Client: My target is a SnoaL-like domain-containing protein from Bacillaceae: MTFRQALTFHLNSVMKKNITDFDSTIHPVSISLVLGNGKLIQSREEFIRFHEDWFADNDWCIEFEVINTRETEQMASALLYVHYDDFDEKGNPYQLNYYLHLLFENVNGKWLLVFDQNTNIR
My starting nanobody, numbered sequentially, is: QVQLQESGGGLVQPGGSLRLSCAASGDTSSIYLMGWYRQAPGHQRELVAVKGRRGLTYYTESVKGRFTISRDNARKMVYLQMNSLKPEDTAVYYCNAGLLGIIGLDESDFDYWGQGTQVTVSS

This is the structural model for those sequences.
């Protein structure tokens, strides 16, 4: 599987809210998530639980623009622009746009996510 | 299968306007992205504009502020309003459709292509 195929599979698992497919793209030991508010998650269990809770919400939708990628034999990264739409606690629609940086490690021919960083656009 | 049919091309003077239309037919319920590529003589195809089903909107830098993409899901149409046209905008314009809400990798983001419509901006 090429990095491009792995990136597409990972992003599509988020778009479809498929936690089983999503989990299959995450490194078995090493994963870090930096949220837009600066919160750091480094527990794989907490990382998966965070996404389980998020994917259970049917109200939001997400779309991706790949800005650039970098790839070596062992590591690859993608910088993305994200369009996210949802509803606030009052039921009003709102939209967010932010940058997403993903880092993947090649583990025996499989590209697995090791780092996920979100940066809000002010 | 999806078929795309462009219309609205033609000859226009610099500063003029044209509106391109693209009608989608067939199994259109699977379409997520609709957009436009263009190809000038002697140049590679370039992505011009894309509209996602949910609000993702892309414009190449050279057309920002002059071109507007819009989408009518009920009529299965996408439009490109082209204002303040320049000779550099002269190209064959292709309507495109893609099945995933991901853009920016390459032309394979788009699964279906129209046959193209010529836009000529002559001084």
């Amino acid at each position: 599987m090429t990095f491009r195929q792995a990136l597409t599979f990972h992003l599509n698992s988020v778009m479809k809210k498929n936690i089983t497919d999503f989990d299959s793209t995450i490194h078995p030991v090493s994963i870090s998530l930096v949220l837009g508010n600066g919160k750091l998650i480094q527990s794989r269990e907490e990382f998966i639980r965070f996404h389980e809770d998020w994917f259970a919400d049917n109200d939001w939708c997400i779309e991706f623009e790949v800005i650039n990628t970098r790839e070596t034999e062992q590591m690859a990264s993608a910088l993305l622009y994200v369009h996210y739409d949802d509803f606030d606690e009052k039921g009003n629609p709102y939209q967010l746009n932010y940058y997403l940086h993903l880092l993947f490690e090649n583990v025996n021919g499989k590209w697995l996510l090791v780092f996920d960083q979100n940066t809000n656009i002010r | 299968q999806v078929q795309l049919q462009e219309s609205g091309g033609g000859l226009v003077q610099p500063g003029g306007s044209l509106r391109l239309s693209c009608a989608a037919s067939g199994d259109t319920s699977s379409i997520y992205l609709m957009g436009w590529y263009r190809q000038a003589p002697g140049h590679q195809r370039e992505l011009v504009a894309v509209k996602g089903r949910r609000g993702l909107t892309y414009y190449t830098e050279s057309v920002k502020g002059r071109f507007t993409i819009s989408r009518d899901n009920a009529r299965k149409m996408v439009y490109l309003q082209m204002n303040s046209l320049k000779p550099e905008d002269t190209a064959v314009y292709y309507c495109n459709a893609g099945l995933l809400g991901i853009i920016g990798l390459d032309e394979s983001d788009f699964d279906y292509w129209g046959q193209g419509t010529q836009v000529t901006v002559s001084s």

Consultant: Every structure and binding outcome here is computed rather than measured.

Client: If G to I at position 101 were made, would binding suffer?

Consultant: Yes, predicted binding suffers greatly. This CDR3 glycine forms a backbone hydrogen bond with target F64, and the mutant has no reliable pose. A branched side chain probably cannot fit so close to the target.

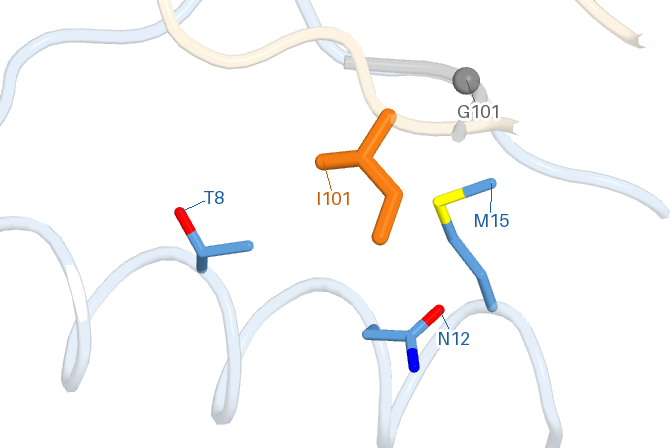
G to I at position 101, overlaid on the earlier pose near target T8, N12 and M15, with the old side chain gray, the new orange and target residues blue. These views use one predicted model apiece and draw its polar contacts as dashes; some don't hold up in repeat predictions, and the text doesn't count them.

Client: I only want mutations that improve binding. Does D to E at position 106 qualify?

Consultant: It doesn't; predicted binding goes down. The CDR3 aspartate makes a salt bridge with target R4. Glutamate keeps the charge but yields no dependable pose, so length may matter too.

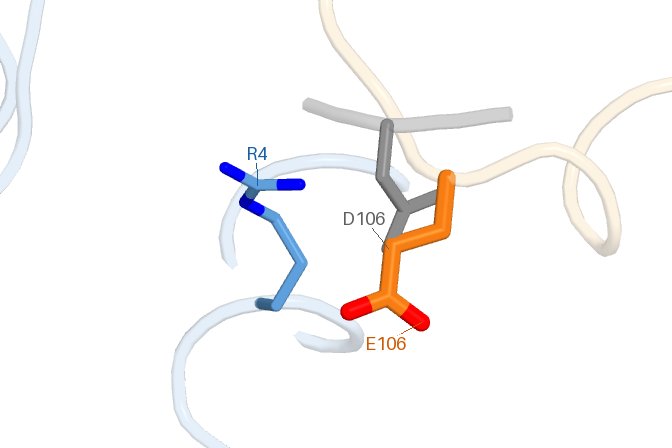
D to E at position 106, beside target R4.

Client: What's the effect of G to Y at position 104?

Consultant: Positive, as predicted, so this becomes the template. Glycine only grazed target V66. Tyrosine lies against target R4, L7 and V66 and hydrogen-bonds to T8 and the R4 backbone, apparently filling space between helix and strand. Binder L105 loses its hold on V66.

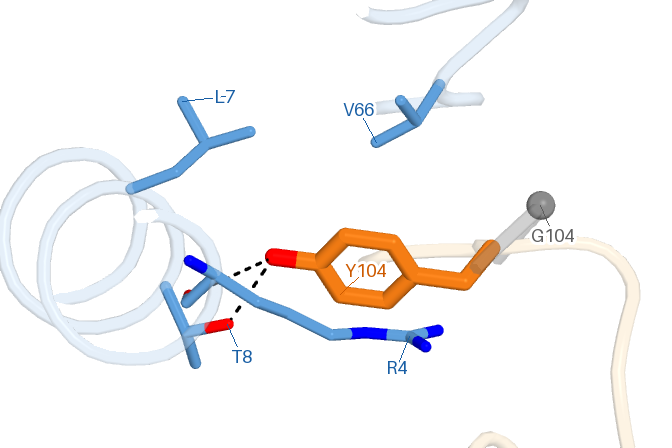
G to Y at position 104, with target R4, L7, T8 and V66.

Client: Predict the consequence of Y to V at position 104.

Consultant: Probably much weaker engagement, with no trustworthy pose. Valine likely lacks the reach for tyrosine's contacts with target R4, L7 and V66, and has no hydroxyl to offer T8.

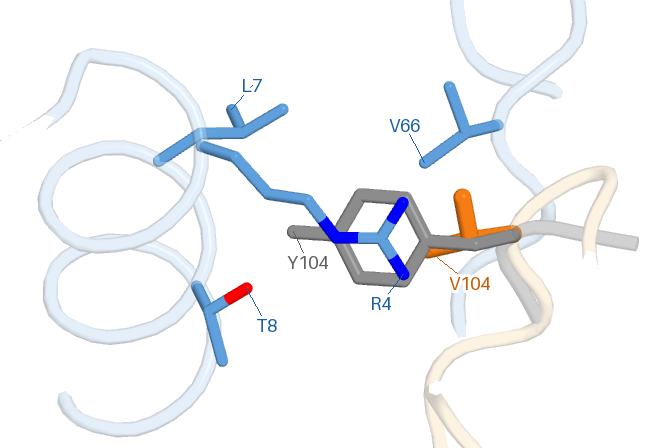
Y to V at position 104, with target R4, L7, T8 and V66.

Client: Would L to D at position 56 hurt binding?

Consultant: Yes, severely, in the prediction. This CDR2 leucine rests against target E63, Y81 and H83, and its backbone bonds to E63. Aspartate merely brushes H83, and neighbouring contacts go, though binder R54 gains a salt bridge to E63. Replacing a hydrophobic group with an acid beside E63 is plausibly costly.

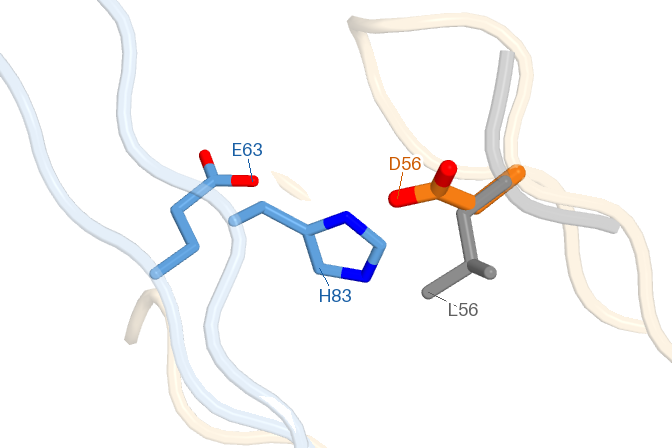
L to D at position 56, near target E63 and H83, with the old binder overlaid on the new pose.

Client: Does L to F at position 100 qualify as an improvement?

Consultant: It doesn't; predicted binding falls sharply. The CDR3 leucine skims target T8 and N12, while phenylalanine presses against N12. That added contact doesn't explain the loss, though the ring may crowd the helix.

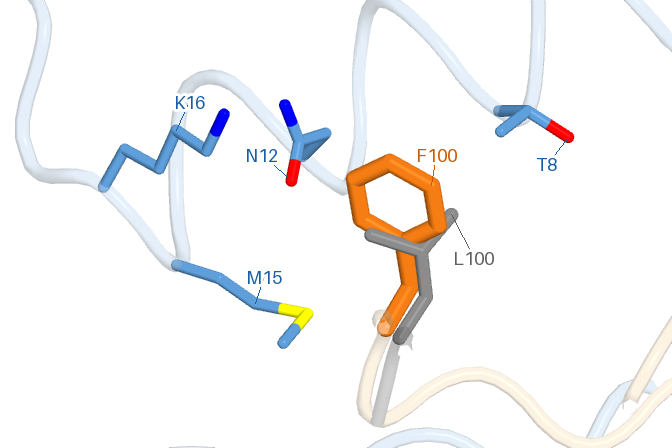
L to F at position 100, with target T8, N12, M15 and K16.

Client: What does L to R at position 105 do?

Consultant: Helps, by prediction, and it joins the template. Leucine hardly reached target E65 and V66, whereas arginine forms a salt bridge with E65. That charge pairing seems to outweigh binder Y32 losing contact with target M15.

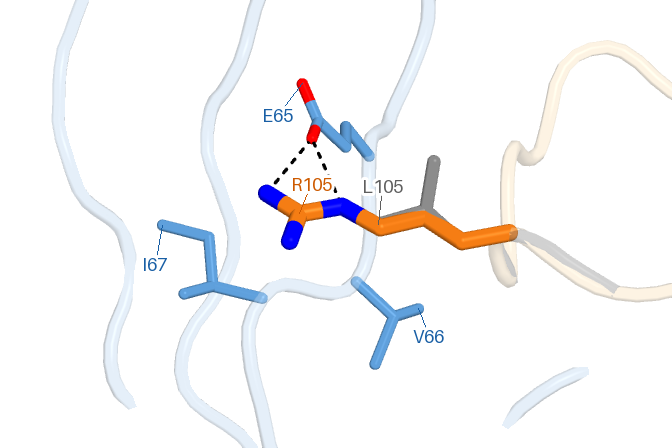
L to R at position 105, with target E65, V66 and I67.

Client: What do you predict for Y to L at position 32?

Consultant: Probably weaker engagement. This CDR1 tyrosine has no consistent contact in the current template, and leucine only grazes target E63. The cost may be indirect: despite gains elsewhere, binder R54 loses its backbone bonds to target E63 and H83.

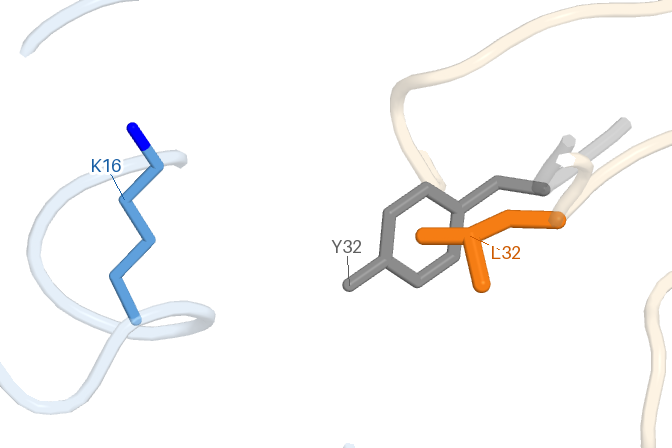
Y to L at position 32, with target K16.

Client: If G to A at position 52 were made, would binding suffer?

Consultant: No, predicted binding improves, making this the template. Alanine nestles against target E63, which glycine scarcely met, and binder G55 gains a backbone bond to that glutamate. The methyl group may steady CDR2 around it.

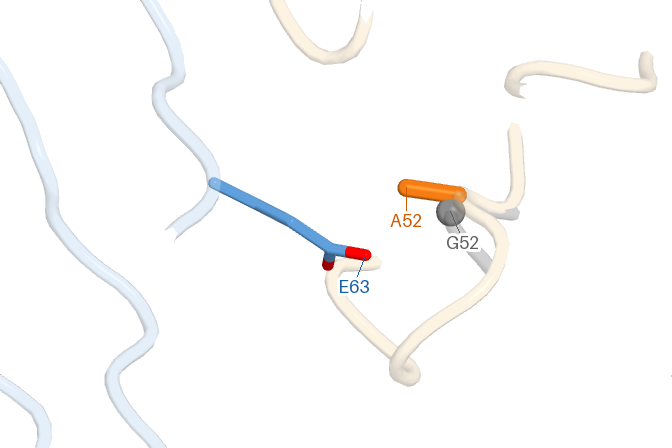
G to A at position 52, beside target E63.

Client: Does Y to N at position 32 make the cut?

Consultant: It doesn't; predicted binding is about flat, so tyrosine stays. In this template it touches target M15 and E63 and hydrogen-bonds to E63. Asparagine largely gives that up, while binder Y104 gains helix contacts. Why it fares better than leucine is unclear, and the templates differ.

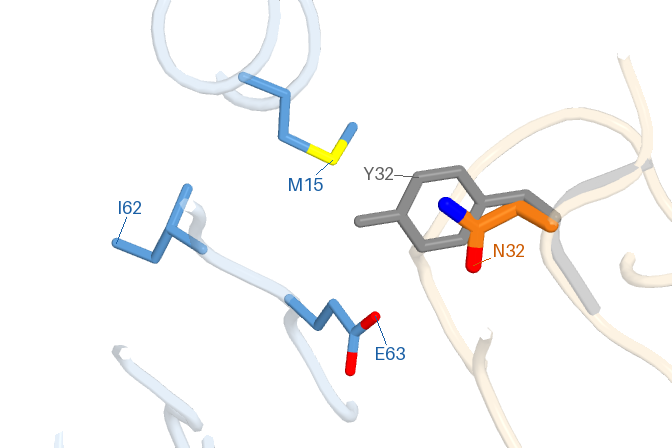
Y to N at position 32, with target M15, I62 and E63.

Client: What's the effect of R back to L at position 105?

Consultant: Negative, in the prediction. The salt bridge to target E65 disappears, as does binder Y58's contact with it. Gains at binder R54 and Y104 don't compensate, which supports the value of a positive charge here.

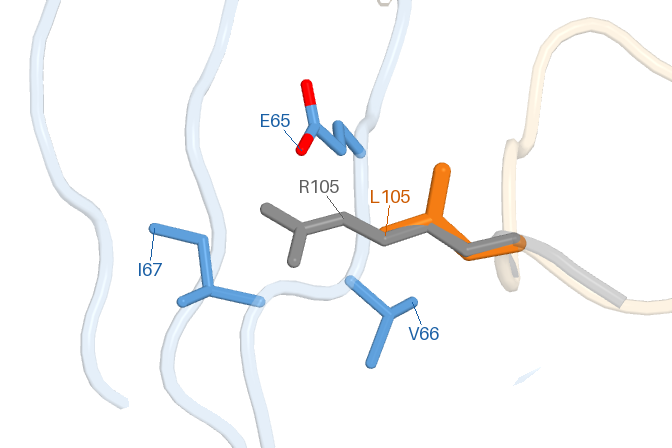
R to L at position 105, with target E65, V66 and I67.

Client: Predict the consequence of R to P at position 53.

Consultant: Probably weaker engagement. This CDR2 arginine bonds to target E63 through its backbone, and proline has no amide hydrogen to donate. Binder R54 also trades contacts with target E63 and H83 for others at D59, D85 and F87, suggesting a displaced loop.

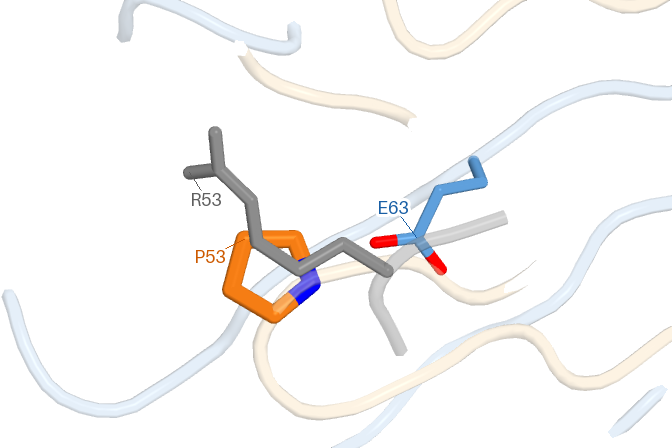
R to P at position 53, beside target E63.

Client: Would binding suffer with L to I at position 56?

Consultant: No, it is expected to hold steady, and the template keeps leucine. Both residues make the backbone bond to target E63 and lie against E63, F64, E65, Y81 and H83. Similar size and hydrophobicity seem sufficient, although binder A52 and R54 each shed a contact.

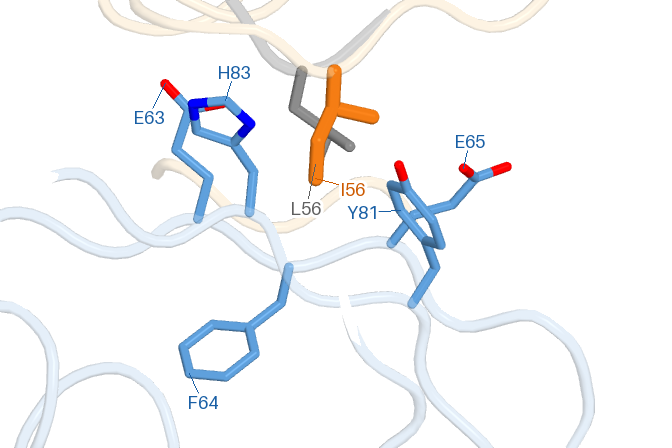
L to I at position 56, with target E63, F64, E65, Y81 and H83.

Client: Does L to D at position 100 earn a place?

Consultant: It doesn't; predicted binding is essentially flat. Both side chains only skim target T8 and N12, though binder G101 and I102 lose contacts with F64. Given the phenylalanine result, this position seems more sensitive to bulk than to charge.

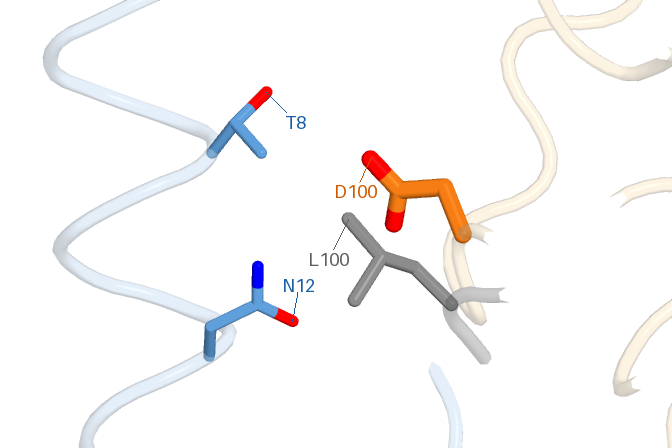
L to D at position 100, with target T8 and N12.

Client: Briefly, what's the effect of Y to R at position 104?

Consultant: Strongly negative, as modelled. Arginine keeps tyrosine's contacts with target R4, V66 and T8, but puts a positive charge beside R4, likely causing repulsion. Binder A52 and R54 also lose contacts with target E63.

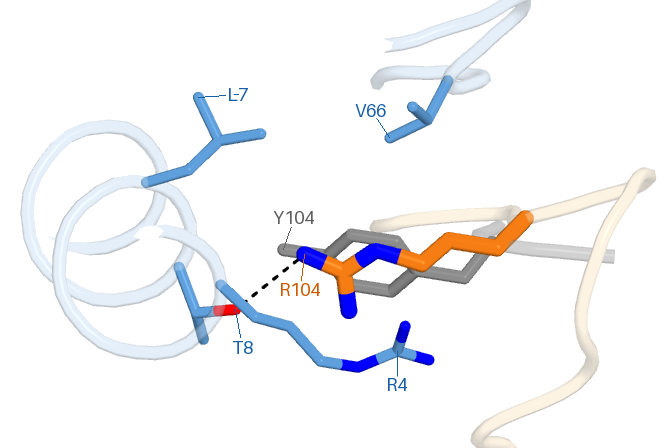
Y to R at position 104, with target R4, L7, T8 and V66.

Client: What do you predict for Y to Q at position 104?

Consultant: Probably much weaker engagement. Glutamine hydrogen-bonds to target R4 and T8 and touches V66, but no longer lies against R4. Since this neutral residue also does poorly, the aromatic ring is probably what counts.

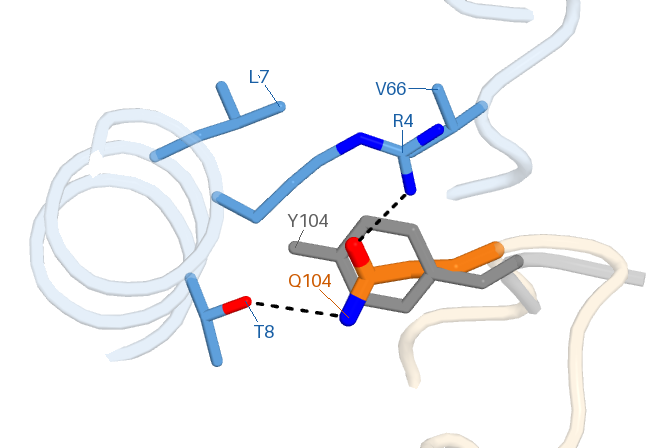
Y to Q at position 104, with target R4, L7, T8 and V66.

Client: If L to F at position 56 were made, would binding suffer?

Consultant: Yes, predicted binding drops steeply. Phenylalanine still meets target E63, E65 and H83, but loses F64, Y81 and the backbone bond to E63. Binder R54 loses its salt bridge to target D85. The ring seems too bulky for a spot suited to leucine or isoleucine.

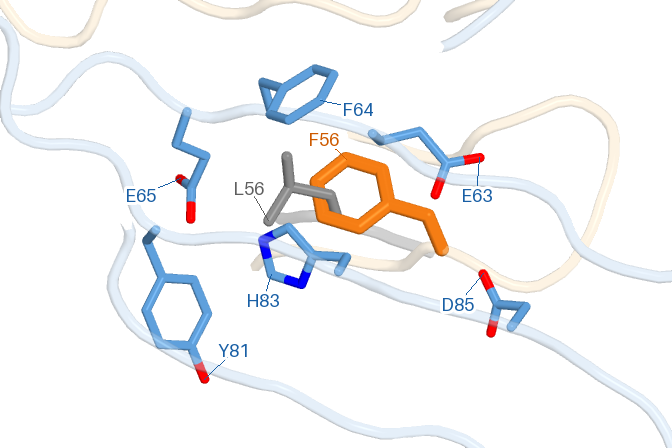
L to F at position 56, with target E63, F64, E65, Y81, H83 and D85.

Client: Does G to S at position 101 qualify?

Consultant: It doesn't; predicted binding goes down. Serine touches target M15 but forfeits the backbone bond to F64. As with isoleucine, a side chain appears to obstruct close backbone pairing.

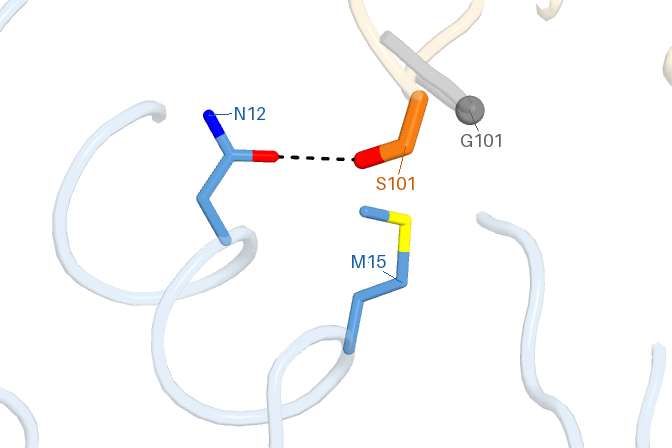
G to S at position 101, with target N12 and M15.

Client: Which design is best overall?

Consultant: The template carrying G to Y at position 104, L to R at position 105 and G to A at position 52. It has a confident modelled interface and is predicted to bind far better than the start: QVQLQESGGGLVQPGGSLRLSCAASGDTSSIYLMGWYRQAPGHQRELVAVKARRGLTYYTESVKGRFTISRDNARKMVYLQMNSLKPEDTAVYYCNAGLLGIIYRDESDFDYWGQGTQVTVSS

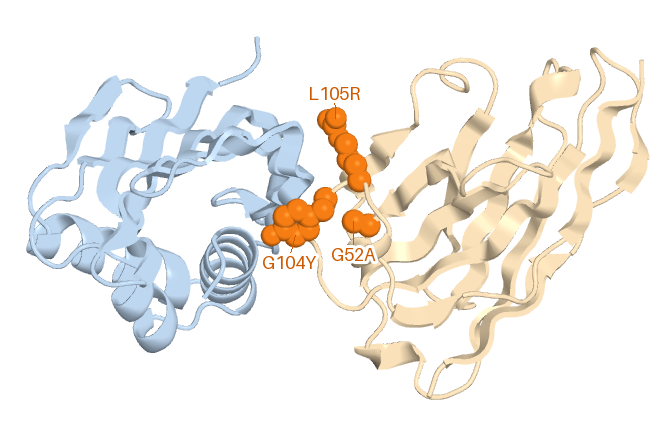
The final complex, with the target pale blue, the binder pale orange and side chains that differ from the start as orange spheres.

Client: What does this target want from a binder?

Consultant: The predictions favor backbone pairing with target F64 and V66 through binder G101 and I103, with hydrophobic I102 against the neighbouring helix. They favor tyrosine at binder position 104, arginine at 105 for target E65, and aspartate at 106 for target R4. In CDR2, they favor alanine at 52, backbone bonds from positions 53 through 56 to target E63, R54 paired with target D85, and leucine or isoleucine at 56.

They disfavor side chains at binder position 101, proline at 53, leucine at 32, a bulky ring at 56 or 100, an acid at 56, and trading the ring at 104 for a small, polar or positive side chain.